The target is the inhibitor I9 domain of the subtilisin-like serine protease EN45_076310 from Penicillium chrysogenum.

Target sequence: SYIVVMNDGVSTAQFETHRNWAANVHARTRSLKGGESGPGKHFDINGMKGYSASFDDRTVKDIASDPTVKYVEPDMVVN

Starting nanobody, numbered sequentially along the chain: QVQLQESGGGLVQAGGSLRLSCTASGRTRNINTMGWFRQAPGKDREFVAAIVMNSNGTDNAGSVKGRFTISRDNAKNTVYLQMNSLKPEDTAVYYCAASEVRVIGNERLYDYWGQGTQVTVSS

Folding the sequences together gives this model.
Amino acid sequence: SYIVVMNDGVSTAQFETHRNWAANVHARTRSLKGGESGPGKHFDINGMKGYSASFDDRTVKDIASDPTVKYVEPDMVVN
Amino acid sequence: QVQLQESGGGLVQAGGSLRLSCTASGRTRNINTMGWFRQAPGKDREFVAAIVMNSNGTDNAGSVKGRFTISRDNAKNTVYLQMNSLKPEDTAVYYCAASEVRVIGNERLYDYWGQGTQVTVSS
């Protein structure tokens, strides 16, 4: 799974639009490798917006190409 | 096509420092992330650090956080890995890698790789 971190200037509305779009990208690719669940819990910590997600590698590359995304990192960093 | 060239590896005493460089050439406009991975003998390759080229932020792997710093020189398409307080367990081949997307970690998502540079830290 992954953490998607949004750019600093992204509004609450843009964040919601992105998460909805990401859910649609996930659903359209319909992972055949397993039970990836798509976008999960989201956060806003001192203006830093992001969310956890279960995507396959192809889907995560599409998400990371979105201009509103700052970067994507593996969720395993949290341990 | 992107080519990555590492330099700066070598032998150093424990507690010492090294600075690695990686210069990108070719179609560098498409690169959004550059970073470093390392592989010690008998171990899997692991993430060290990465920088997102179109962002003000940086990130590092937790195992080397506080000792290694990644930086860049946009004018020369070059990233640097400053390695301080080196330990024998830092001995590895260090690889420069680049991705066309803004990802940190996860080597499967990096499109371009250098040949690697040996770093050896003696006790």

All structures and binding outcomes here are computed predictions, not laboratory measurements.

## Candidate 1

Model output for lysine in place of Arg102, isoleucine in place of Val103 and alanine in place of Asn106, all in the binder's CDR3: greatly improved binding over the starting design. Lys102 keeps arginine's hydrogen bonds to the backbone of target Asp66, Val69 and Val72. Ile103 reaches target Val72, which valine only grazed. Ala106 trades a hydrogen bond to target Tyr2 for contact with Pro74, while binder Arg108 picks up Tyr2. Closer nonpolar contact may help, but the effects cannot be separated. This becomes the baseline.

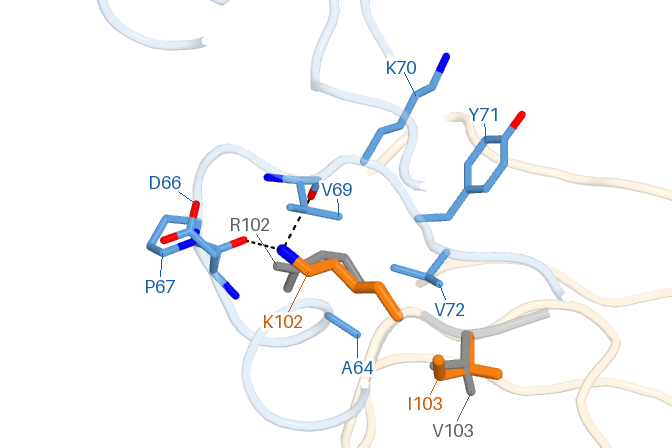
Changes to Lys102 and Ile103 near target Asp66, Val69 and Val72, with old side chains gray, new ones orange and the target blue. These views use one predicted model apiece and draw its polar contacts as dashes; some don't hold up in repeat predictions, and the text doesn't count them.

## Candidate 2

With glycine in place of Arg108, the predicted interaction suffers. Arginine makes a salt bridge with target Asp57 and a hydrogen bond to Tyr2. Glycine has no side chain to replace either, which likely explains the drop. The baseline stands.

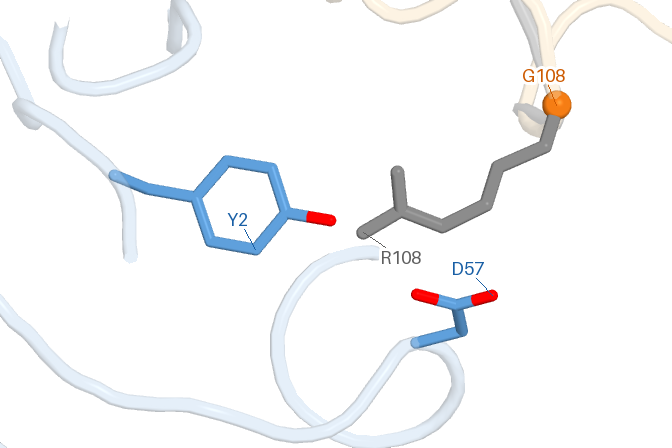
Arg108 changed to glycine, beside target Tyr2 and Asp57.

## Candidate 3

The variant with alanine in place of Val101, methionine in place of Ile104 and asparagine in place of Asp111 is expected to bind worse. Ala101 largely loses valine's contact with target Lys61 and Ala64, and neutral Asn111 gives up a salt bridge to Lys61. Met104 still meets target Tyr71 and adds Glu73. The losses around Lys61 are a plausible cause, and the baseline stays.

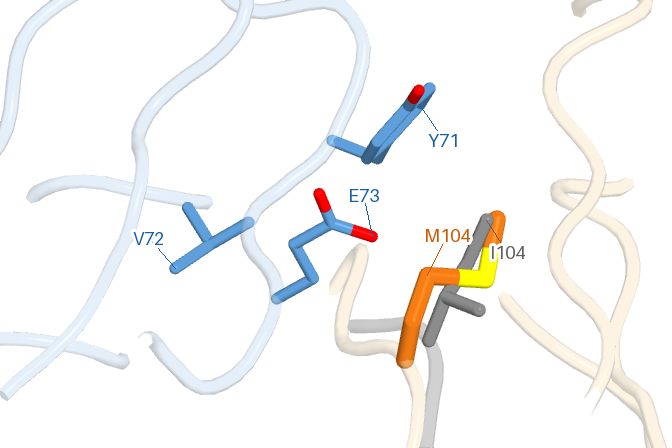
Ile104 changed to methionine, beside target Tyr71, Val72 and Glu73.

## Candidate 4

Model output for leucine in place of Ile103, serine in place of Gly105 and valine in place of Ala106: impaired binding. Each gains a target contact, with Ala64, Pro74 and Tyr2 respectively, but binder Lys102 loses target Ser65 and binder Leu109 loses Tyr2. The contacts offer no clear explanation. None is kept.

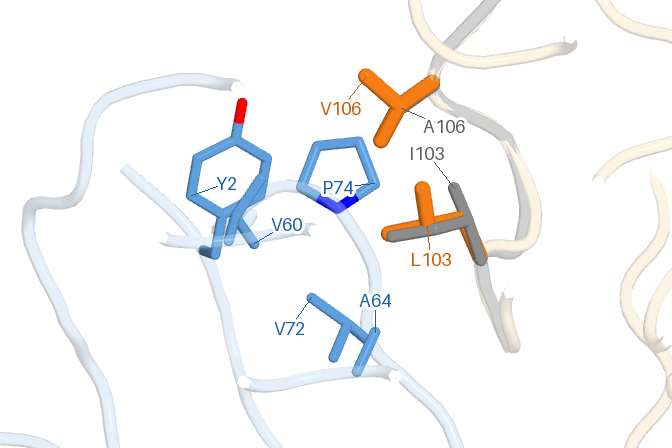
Changes to Leu103 and Val106 near target Tyr2, Ala64, Val72 and Pro74.

## Candidate 5

With phenylalanine in place of both Arg29 and Ile104, and valine in place of Ile103, the modelled interaction suffers. Position 29, in CDR1, makes no lasting contact either way. Phe104 preserves the contact with target Tyr71 and the backbone bond to Val72, while the shorter Val103 only brushes Val72, perhaps a cost. The baseline holds.

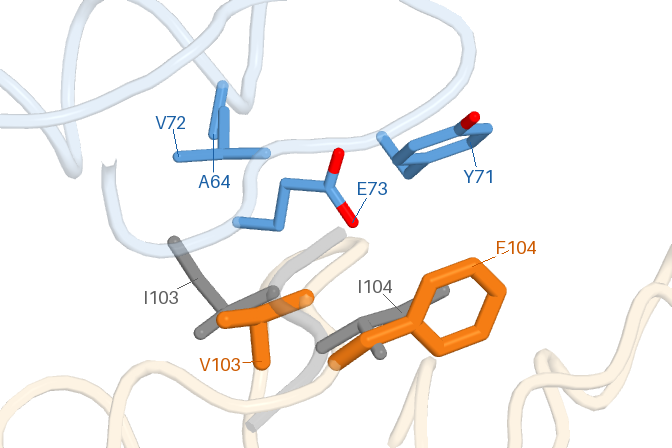
Changes to Val103 and Phe104 near target Tyr71 and Val72.

## Candidate 6

The variant with arginine in place of Gly105 and serine in place of Ala106 is predicted to bind far worse. In the baseline, this stretch lies by target Pro74. The model cannot place the variant reliably, so crowding by arginine is only a guess. Both changes are dropped.

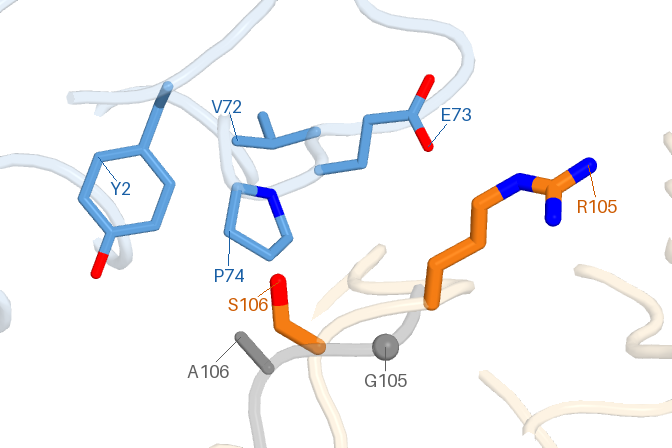
Changes to Arg105 and Ser106 near target Tyr2 and Pro74.

## Candidate 7

Model output for methionine in place of Arg108: severely impaired binding. Methionine is long but uncharged and cannot donate a side-chain hydrogen bond. It loses target Tyr2 and hardly meets Asp57, suggesting that this site needs a polar partner. Why it fares worse than glycine is unclear. Arg108 stays.

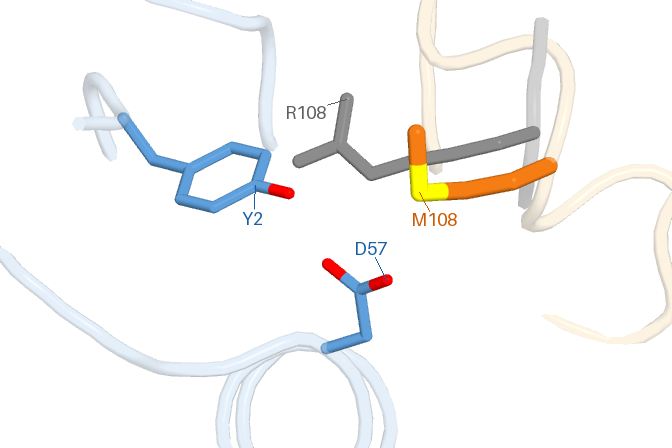
Arg108 changed to methionine, beside target Tyr2 and Asp57.

## Candidate 8

With lysine in place of Gly57 in the binder's CDR2, arginine in place of Val101 and tyrosine in place of Lys102, the predicted interaction suffers greatly. No dependable binding geometry emerges. The first two changes could bring positive charge near target Lys70 and Lys61, and the third removes an amine suited to bonding with target backbone. None is adopted.

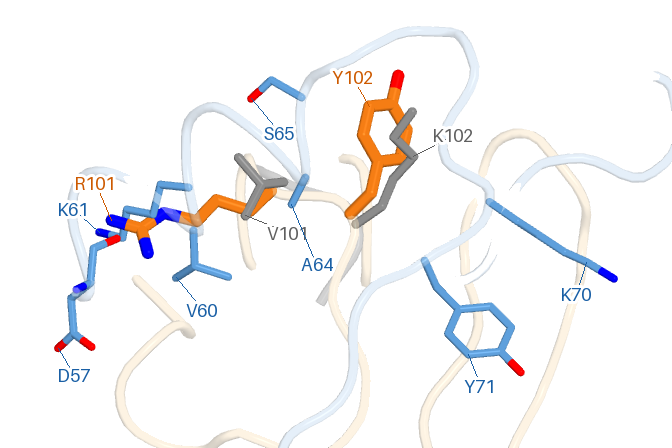
Changes to Arg101 and Tyr102, laid onto the baseline's pose near target Lys61, Ala64 and Lys70.

## Candidate 9

The variant with lysine in place of Ile103 and glycine in place of Arg108 is expected to bind much worse. Its position on the target is uncertain. Gly108 alone causes a smaller drop, so a charge beside the target's nonpolar Val72 probably adds to the damage. The baseline remains.

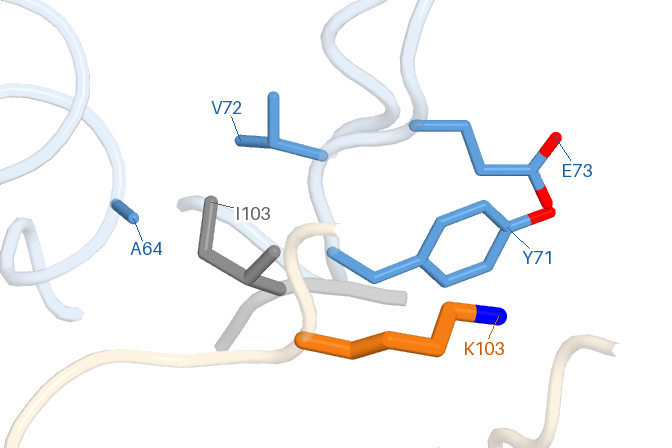
Ile103 changed to lysine, near target Ala64 and Val72.

## Candidate 10

Model output for asparagine in place of Ser55 and histidine in place of Arg108: improved binding. In CDR2, serine only skims target Lys70, whereas the longer Asn55 hydrogen-bonds to its backbone and to target Asn7. His108 gives up the salt bridge and the Tyr2 bond but hydrogen-bonds to target Asp57. Either change could be responsible, and both enter the baseline.

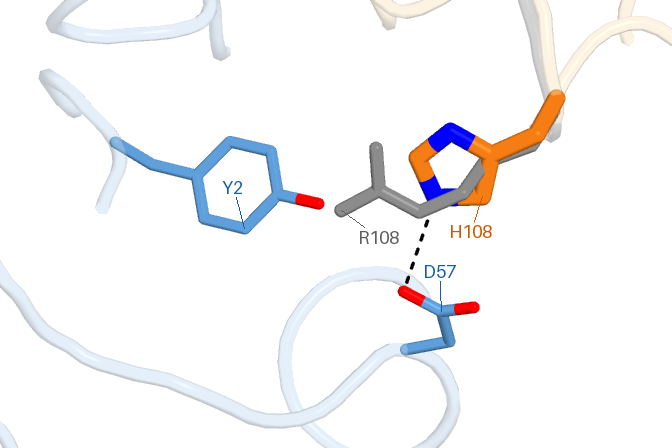
Arg108 changed to histidine, beside target Tyr2 and Asp57.

## Candidate 11

With tyrosine in place of Lys102, the computed interaction suffers badly. Backbone pairing with target Val72 survives and a backbone bond to Ala64 appears, but the hydrogen bonds to Asp66 and Val69 vanish, along with the Tyr71 contact. A flexible, positive side chain seems able to reach this target loop's backbone oxygens as a rigid ring cannot. Lys102 stays.

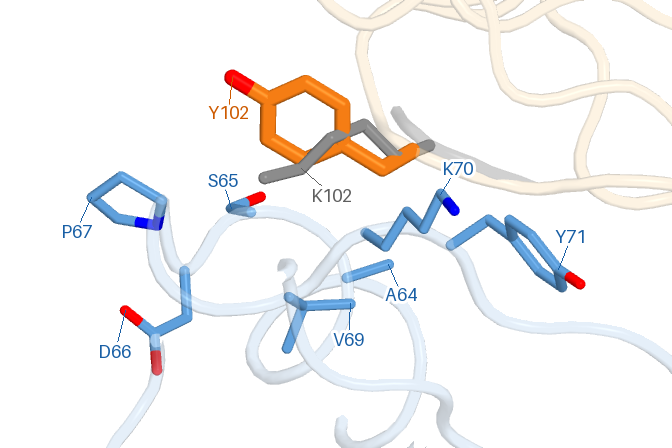
Lys102 changed to tyrosine, near target Ala64, Asp66 and Val69.

## Candidate 12

The variant with leucine in place of Asn55, glutamate in place of Asp59 and tyrosine in place of His108 is predicted to bind far worse. Leu55 rests against target Lys70 but forfeits both of asparagine's hydrogen bonds. Glu59 leaves a negative charge near target Glu73, as before. Tyr108 bonds to both target Tyr2 and Asp57, so position 55 is a likelier culprit, though untested alone. The baseline is unchanged.

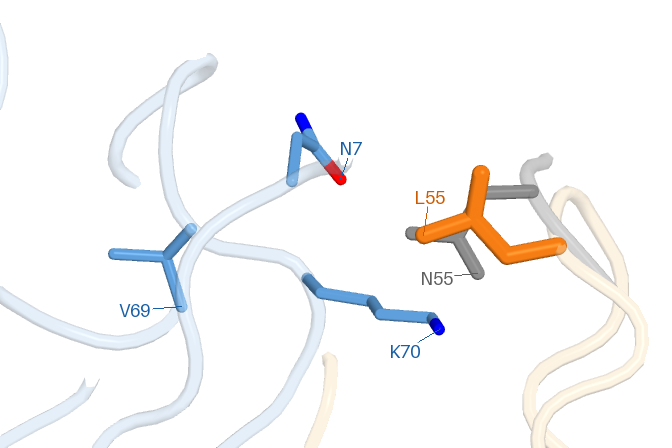
Asn55 changed to leucine, near target Asn7 and Lys70.

## Candidate 13

Model output for aspartate in place of Val101: improved binding. Valine touches target Lys61 and Ala64, and aspartate keeps only Lys61. Binder residues 102 and 103 also shed some contacts. Attraction to the positive lysine may outweigh these losses, although no salt bridge is modelled. Asp101 joins the baseline.

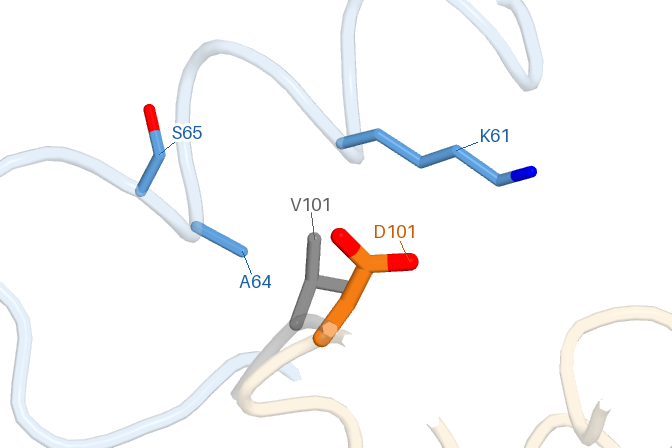
Val101 changed to aspartate, beside target Lys61 and Ala64.

## Candidate 14

With serine in place of Asn30, leucine in place of Ile31 and proline in place of Glu100, the predicted interaction is essentially unaffected. Neither the two CDR1 positions nor position 100 in CDR3 engages the target consistently, before or after. The changes are not retained.

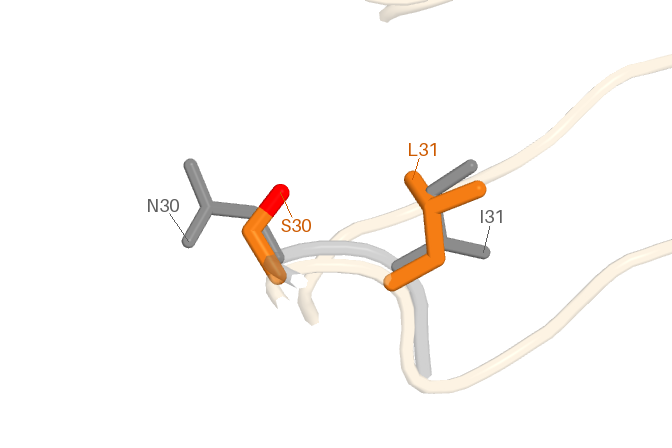
Changes to Ser30 and Leu31, with no target residue close enough to draw.

## Candidate 15

The variant with alanine in place of Asp101 and phenylalanine in place of Tyr110 is expected to bind worse. Ala101 lacks the charge and scarcely reaches target Lys61. Position 110 has no stable contact in either form, which points to the lost aspartate. The baseline stands.

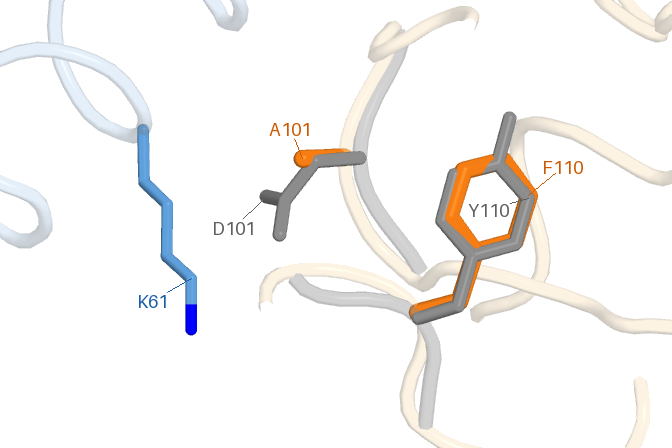
Changes to Ala101 and Phe110, with target Lys61.

## Candidate 16

Model output for arginine in place of the binder's Gly57, tyrosine in place of Asp101 and valine in place of Lys102: severely impaired binding. The variant has no reliable placement. It removes both the acid beside target Lys61 and the amine serving the Asp66 and Val69 backbone, and may put positive charge near target Lys70. Any of these could matter, and none is kept.

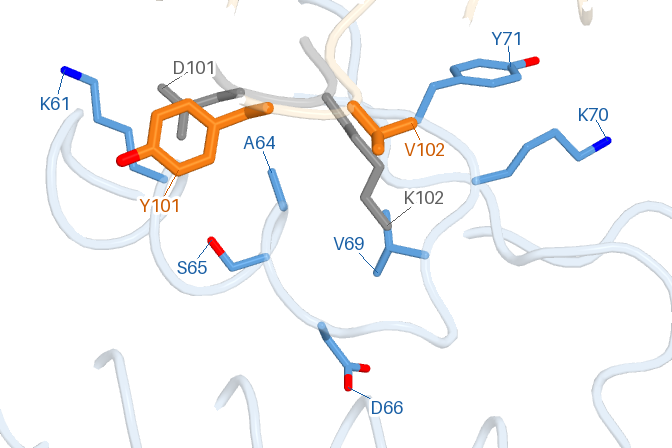
Changes to Tyr101 and Val102 near target Lys61, Asp66 and Val69.

## What the predictions favor

Candidate 13 is the best overall, carrying Asn55, Asp101, Lys102, Ile103, Ala106 and His108. It is predicted to bind far better than the starting design, with moderate confidence in the modelled interface.

Final sequence: QVQLQESGGGLVQAGGSLRLSCTASGRTRNINTMGWFRQAPGKDREFVAAIVMNNNGTDNAGSVKGRFTISRDNAKNTVYLQMNSLKPEDTAVYYCAASEDKIIGAEHLYDYWGQGTQVTVSS

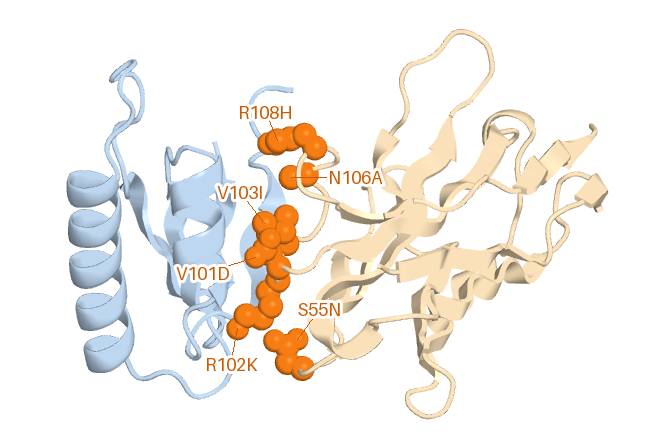
The final complex, with the target pale blue, the binder pale orange and side chains that differ from the start as orange spheres.

CDR3 carries most of the interface. The backbones of binder residues 102 and 104 pair with target Val72, while Ile104 lies against target Tyr71 and Glu73, Ala106 against Pro74, and Leu109 against Tyr2 and Asp57.

Single changes give the clearest guidance. The predictions favor an acid at binder position 101 beside target Lys61, and a flexible, positive hydrogen-bond donor at 102 for the backbone of target Asp66 and Val69. At 108 they favor a donor for target Asp57, such as arginine or histidine. Grouped changes more tentatively support asparagine at 55 for the target's Lys70 backbone, isoleucine at 103, and small residues at 105 and 106.

The predictions argue against tyrosine at 102 and glycine or methionine at 108 and, less firmly, against positive charge at binder positions 57, 101, 103 and 105. Extra contacts alone do not reliably improve predicted binding.